The target is the RsbT co-antagonist protein RsbRD N-terminal domain-containing protein, from bacteria.

Target sequence: MVSQRLIDLVERSGEELTNRLVKDLLAREETRHLRELRHNRLYAQVYDVYNMLNSWLNSAMTKGKIVEHYVEMGREKYNEGIPLSEVIMTLMLIKRHLWLFAIEKKVFEPERNVENVLELNNRVVFFFDRIIWCVSVGYEGEQKEDTYRA

Starting binder: GRLSSDEAEEAAADLAYDIFSDNPLLYAVALNIAASAKGASPEEREEARRRARRFFYLVLLNEKGYTGSDEYSDEELRDIAEALTDAFMRIALS

The two are predicted to dock like this:
Amino acid sequence: MVSQRLIDLVERSGEELTNRLVKDLLAREETRHLRELRHNRLYAQVYDVYNMLNSWLNSAMTKGKIVEHYVEMGREKYNEGIPLSEVIMTLMLIKRHLWLFAIEKKVFEPERNVENVLELNNRVVFFFDRIIWCVSVGYEGEQKEDTYRA
Amino acid sequence: GRLSSDEAEEAAADLAYDIFSDNPLLYAVALNIAASAKGASPEEREEARRRARRFFYLVLLNEKGYTGSDEYSDEELRDIAEALTDAFMRIALS
């Protein structure tokens, strides 16, 4: 199944995906504040997103745990001084790099039923849309708390 | 209603930009379907065209459901899917 091929690819290639993405992020002006993070922290955060996606696709992760995890990530990014736009751009690039890598590795070429590819795309898009929402909620919540305390 | 050929082509160009500029998977799938017609028998080319039409229609329906847009009816989306299919088949066979 195409979904299992993507899961297997991410599982065996998570380090390669993460290395490619971190290299891209550190080169971009749009995400320049990420250069202020320790490399191992940025690496771990990107790697975690690929692992959480796999858990979601394997039905090993509940919506509640995803919400809790990425709301907290949003709070952390606010406290690290990373602009929300850069956090969102990073998540968008994680998805784009996943698709480009999967295309490069020909994950979709054996699939004859286009409905299966669209279903997989919808599941991946759903995950990223949800975590972008969650990160934004956590970020804005922390920002409001900070303003209120001041 | 239905869209004229010119209206469907204009909508196809706009929606292709919106849908495919940020999703290389959908673009790659569309090109791969269309490319399967290259050097193929007339029957295989027609099958590739049917698959592409269905793919684009499903993508457009999915996008409409996701956004809640009522800009185009389901029948108008069929016209747009046909225009997208024509454009992608031209690219793949050029």

None of these binders has been made or tested, so every structure and binding effect here is a prediction.

## Step 1: position 25

Problem: Is the binder predicted to bind worse than the starting design after the swap L25→F?

Solution: No, it is predicted to bind better, and it becomes the working design. In binder helix 2, F25 touches the same target residues as leucine: W99, F108, V117 and N121. Its neighbours gain contacts, L26 with target N121, and A28 and V29 with target F108. The larger side chain may help seat the whole helix.

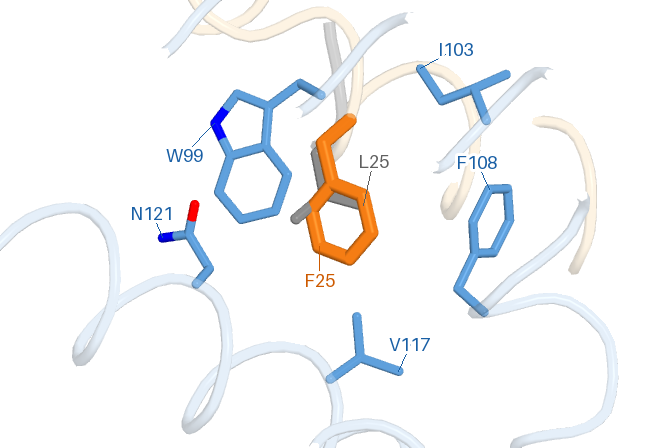
L25→F beside target W99, I103, F108, V117 and N121, with the old side chain gray, the new one orange and the target's residues blue. Here and below, any dashes link polar atoms that lie close in one sampled model; the text goes by what most predictions agree on, which may be fewer bonds.

## Step 2: positions 16, 25 and 55

Problem: Where does A16→G + F25→L + F55→L stand against the working design in predicted binding?

Solution: Behind it. L25 keeps the same partners, but the contacts that binder L26, A28 and V29 gained in step 1 disappear. In helix 3, position 55 touches target V114 with either side chain, while position 16 in helix 1 has no steady contact. Undoing step 1 is a plausible cause, though glycine could also loosen helix 1. F25 stays.

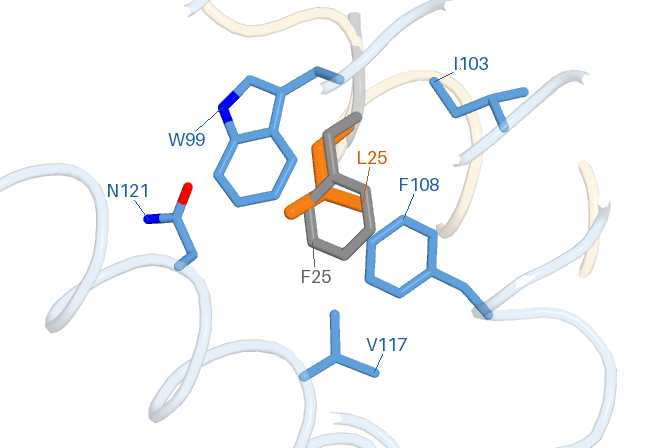
F25→L beside target W99, I103, F108, V117 and N121.

## Step 3: position 23

Problem: What is the expected binding outcome of N23→F?

Solution: Likely much impaired, so the swap is dropped. N23, in the binder loop before helix 2, hydrogen-bonds to target N121. With phenylalanine, the binder cannot be placed reliably on the target. The ring cannot make that bond and may be too bulky for the spot.

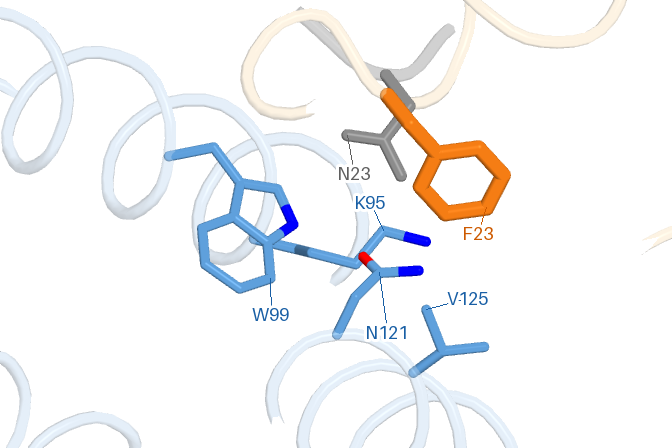
N23→F beside target K95, W99, N121 and V125.

## Step 4: position 33

Problem: Does I33→A push predicted affinity up or down?

Solution: Sharply down, and I33 is kept. This helix 2 residue only grazes target V114, yet the alanine variant has no dependable docked position. So slight a contact does not explain the result. Isoleucine may instead support the binder's own fold.

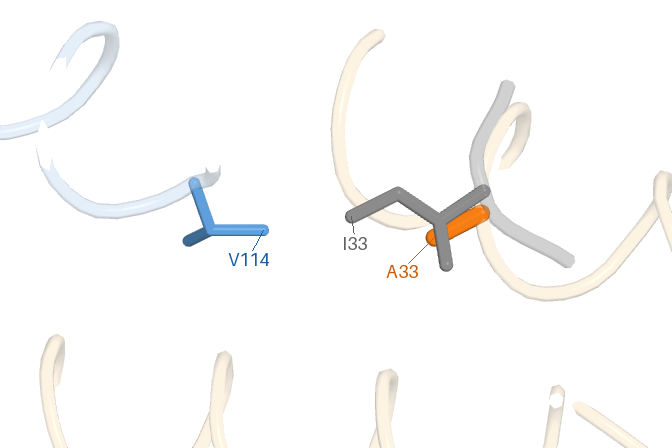
I33→A beside target V114.

## Step 5: positions 23, 29 and 51

Problem: Is binding predicted to be worse after N23→I + V29→I + R51→W?

Solution: Yes, far worse in the model, and all three are discarded. In the working design, N23 bonds to target N121, V29 rests on target F108 and V117, and R51 in helix 3 lies against target R112 and bonds to its backbone. The variant's placement is too uncertain to show new contacts. Losing N23 fits step 3, but no swap is isolated here.

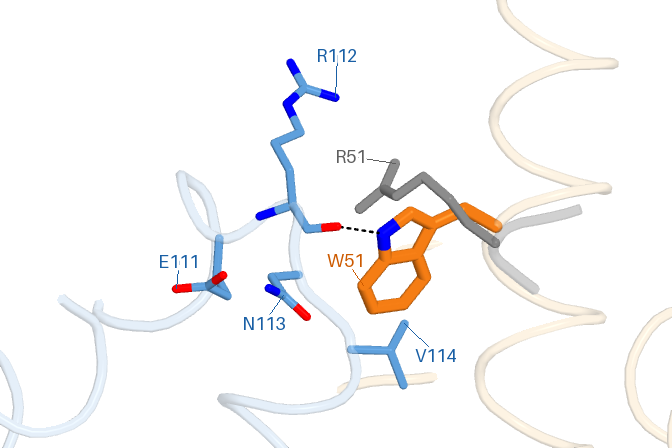
R51→W beside target E111, R112, N113 and V114.

## Step 6: position 51

Problem: How does R51→L compare with the working design in modelled binding?

Solution: About level, so R51 remains. Arginine bonds to the backbone of target R112 but also brings two positive charges close together. Leucine gives up the bond, removes the repulsion and touches target V114 instead. These effects may roughly cancel.

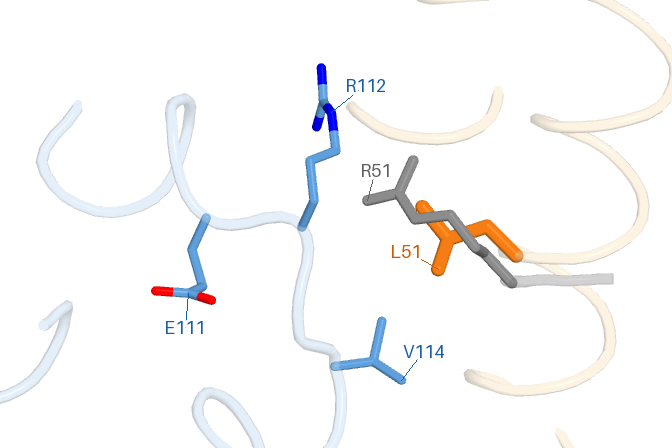
R51→L beside target E111, R112 and V114.

## Step 7: position 26

Problem: What binding outcome is expected from L26→A?

Solution: Likely severely impaired, and L26 stays. This helix 2 leucine leans on target N121, and with alanine no convincing complex emerges. The leucine's bulk probably supports the interface, the binder's own packing, or both.

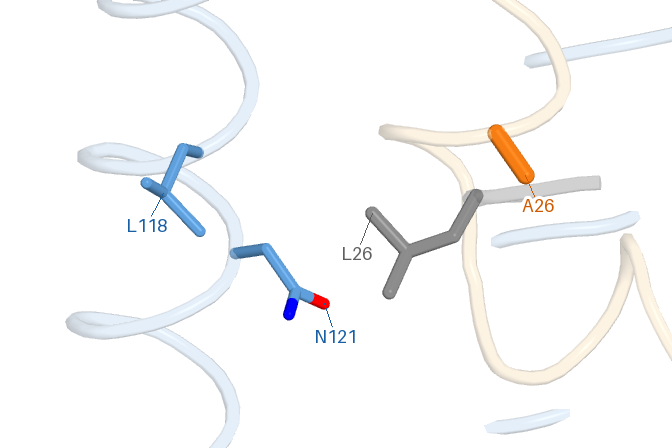
L26→A beside target L118 and N121.

## Step 8: positions 25, 51 and 58

Problem: Which way does F25→V + R51→W + L58→I move predicted affinity?

Solution: Far down, leaving the working design unchanged. The swaps replace F25 at the target's W99 and F108 patch, R51 at target R112, and L58 of helix 3 at target E115 and L118. The variant has no trustworthy placement. Valine and isoleucine branch close to the backbone and suit helices less well than leucine, while tryptophan is bulky, so any of the three could contribute.

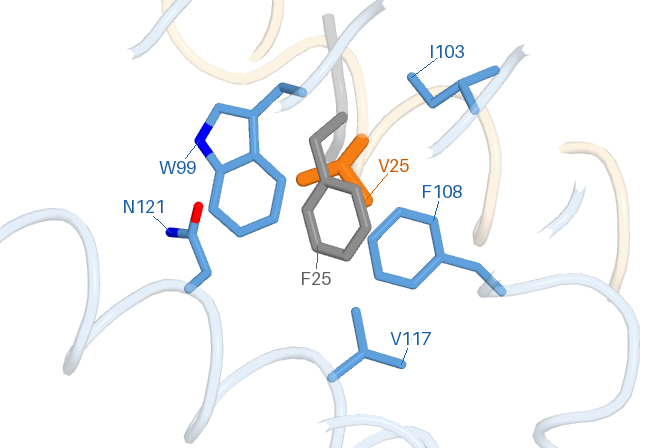
F25→V beside target W99, I103, F108, V117 and N121.

## Step 9: position 32

Problem: Does N32→F make for a worse binder in the prediction?

Solution: No, the prediction is better binding, and the swap joins the working design. In helix 2, N32 touches target F108, while F32 reaches both F108 and E109. The broader nonpolar face probably covers this patch more fully, outweighing the loss of binder R51's bond to the target R112 backbone.

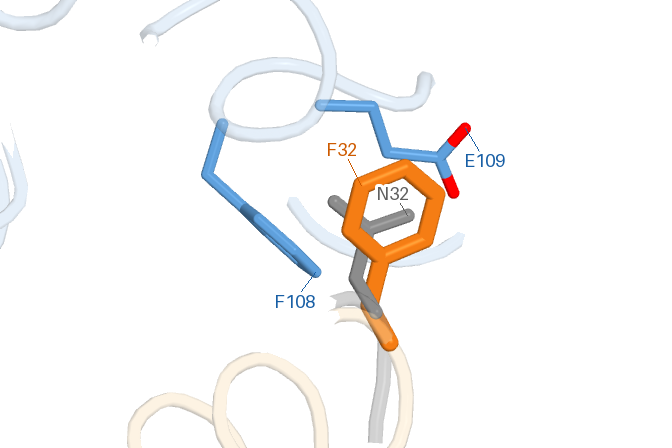
N32→F beside target F108 and E109.

## Step 10: positions 4, 25 and 54

Problem: Where does S4→P + F25→E + R54→Y stand in predicted binding?

Solution: Far behind the working design, so it is set aside. S4, in the binder's opening loop, has no steady target contact. F25 fills the site by target W99 and F108, and R54 in helix 3 touches target V114 and forms a salt bridge with E115. The variant cannot be docked with confidence, so its contacts cannot show which swap is responsible.

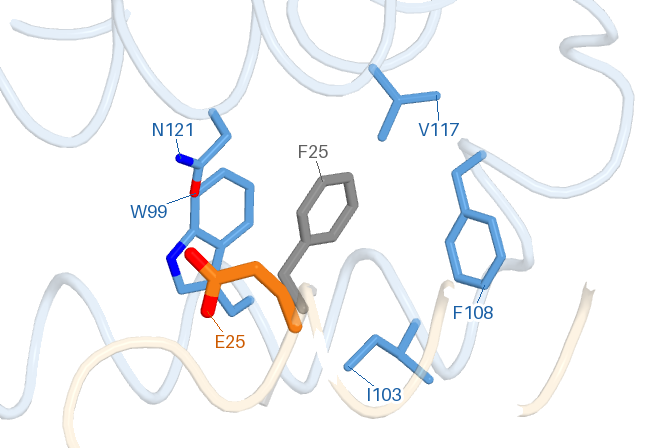
F25→E beside target W99, I103, F108, V117 and N121, with the variant laid onto the earlier design's pose.

## Step 11: positions 52, 54 and 89

Problem: What is the expected effect of A52→L + R54→Y + M89→F on binding?

Solution: Likely improved, and all three are carried forward. Y54 trades the salt bridge with target E115 for a hydrogen bond and packs against both V114 and E115. Binder R51 regains its bond to the target R112 backbone, although F55, L58 and V59 lose contact with target L118. Positions 52 in helix 3 and 89 in helix 4 have no steady target contact before or after. Tyrosine offers the most visible explanation, but the other two could help through the fold.

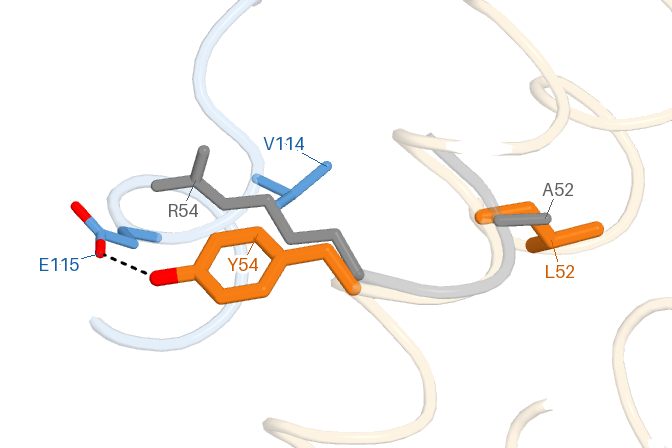
R54→Y and A52→L, with target V114 and E115.

## Step 12: positions 25, 56 and 63

Problem: Does F25→E + F56→L + E63→Y raise or lower predicted affinity?

Solution: The prediction goes up, and this becomes the working design. E25 hydrogen-bonds to target W99 and N121 and packs on W99, I103 and F108, giving up V117. Its carbon stem can apparently lie along nonpolar surface while its tip finds polar partners.

Binder S21 gains a backbone hydrogen bond with target R96, R51 bonds to the target E111 backbone, and F55 reaches target V117, while A28 and F32 lose target F108. Positions 56 and 63 in helix 3 have no steady target contact either way, yet may share the credit. The contrast with step 10 suggests that the effect of E25 depends on the rest of the binder.

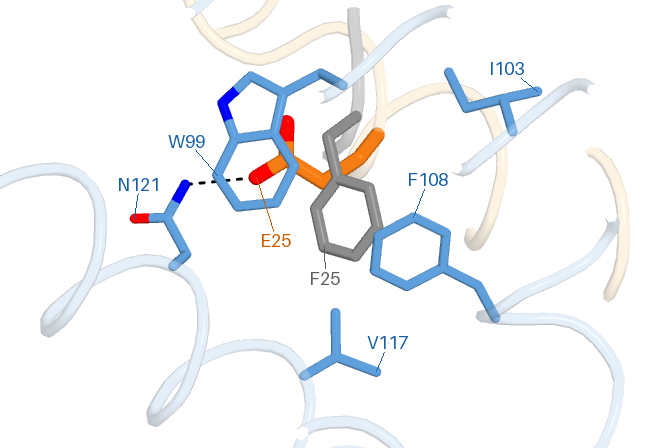
F25→E beside target W99, I103, F108, V117 and N121.

## Step 13: positions 25, 32 and 58

Problem: Is the binder expected to bind worse after E25→N + F32→A + L58→M?

Solution: Yes, it is expected to bind much worse, and none is kept. The shorter N25 still bonds to target N121 and touches W99 and F108, but loses the W99 bond and the I103 contact. A32 no longer reaches target E109, and M58 leaves target E115 and only brushes L118. Binder R51 also loses its bond to the target E111 backbone. The cost may be spread across these losses.

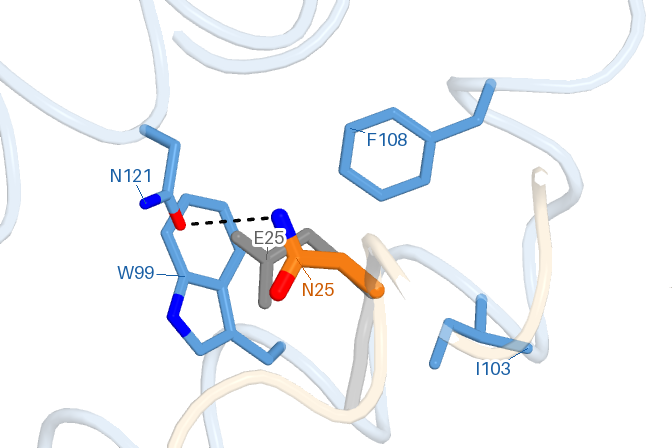
E25→N beside target W99, I103, F108 and N121.

## Step 14: position 29

Problem: Where does V29→L land relative to the working design in modelled binding?

Solution: Far behind, so V29 stays. Valine touches target F108 and V117, whereas leucine keeps only V117. Binder F55 also loses target V117, and Y66 loses target V125. The longer side chain probably fits poorly and shifts helix 3 as well as its own helix.

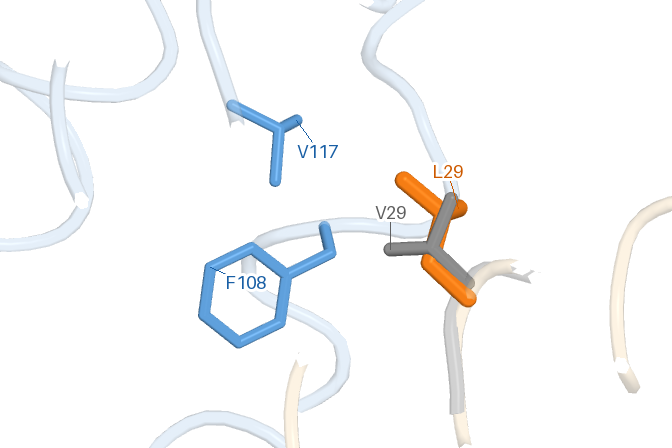
V29→L beside target F108 and V117.

## Step 15: positions 10, 25 and 54

Problem: What binding outcome is predicted for E10→D + E25→L + Y54→R?

Solution: Likely greatly impaired, and the working design stands. L25 touches target W99, F108 and V117 but cannot make glutamate's hydrogen bonds. R54 restores the salt bridge with target E115 but loses tyrosine's packing, and binder V29 and F55 come off target V117. Position 10 in helix 1 has no steady contact with either side chain. The result fits a preference for E25 and Y54 without separating their effects.

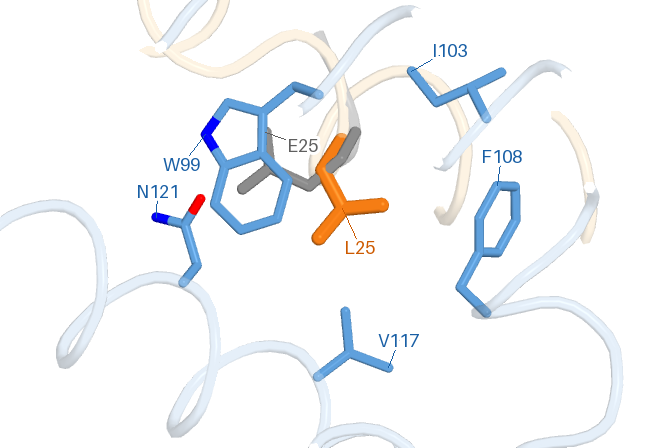
E25→L beside target W99, I103, F108, V117 and N121.

## The final design

The best design overall comes from step 12. It has a confidently modelled interface and is predicted to bind far better than the start. It differs from the start by L25→E + N32→F + A52→L + R54→Y + F56→L + E63→Y + M89→F.

Final binder: GRLSSDEAEEAAADLAYDIFSDNPELYAVALFIAASAKGASPEEREEARRRLRYFLYLVLLNYKGYTGSDEYSDEELRDIAEALTDAFFRIALS

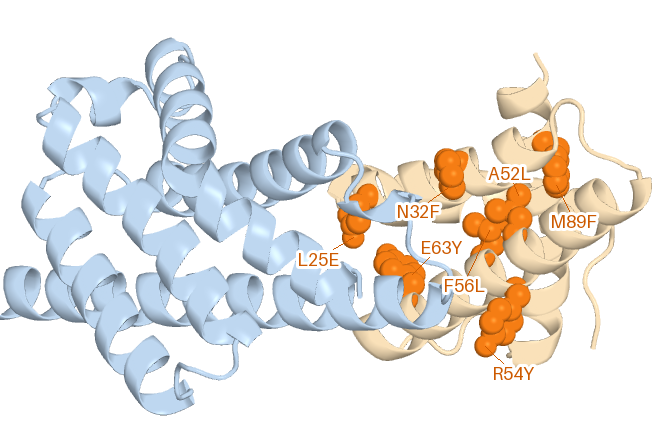
The whole final complex, with the target pale blue, the binder pale orange and the side chains that differ from the start shown as orange spheres.

## What this target wants

The predictions favor a binder whose helix 2 covers the target's W99, L100, I103, F108 and V117 patch, using P24, E25, A28 and V29. At position 25, phenylalanine beats leucine in a single swap, while glutamate, which both packs and hydrogen-bonds, features in the best combination. Nearby, they favor a small polar N23 to bond to target N121, bulky nonpolar L26 and I33, a compact V29, and an aromatic F32 by target E109.

Along binder helix 3, the favored design lays Y54, F55, L58 and V59 over target V114, E115, V117 and L118, with hydrogen bonds from Y54 to target E115, N62 to target N122 and Y66 to target D129. Position 51 accepts arginine or leucine, although both variants with tryptophan there fare badly alongside other swaps.

The predictions argue against replacing N23 with a nonpolar side chain, trimming L26 or I33 to alanine, or lengthening V29 to leucine. They also caution against treating a residue as expendable just because it hardly touches the target.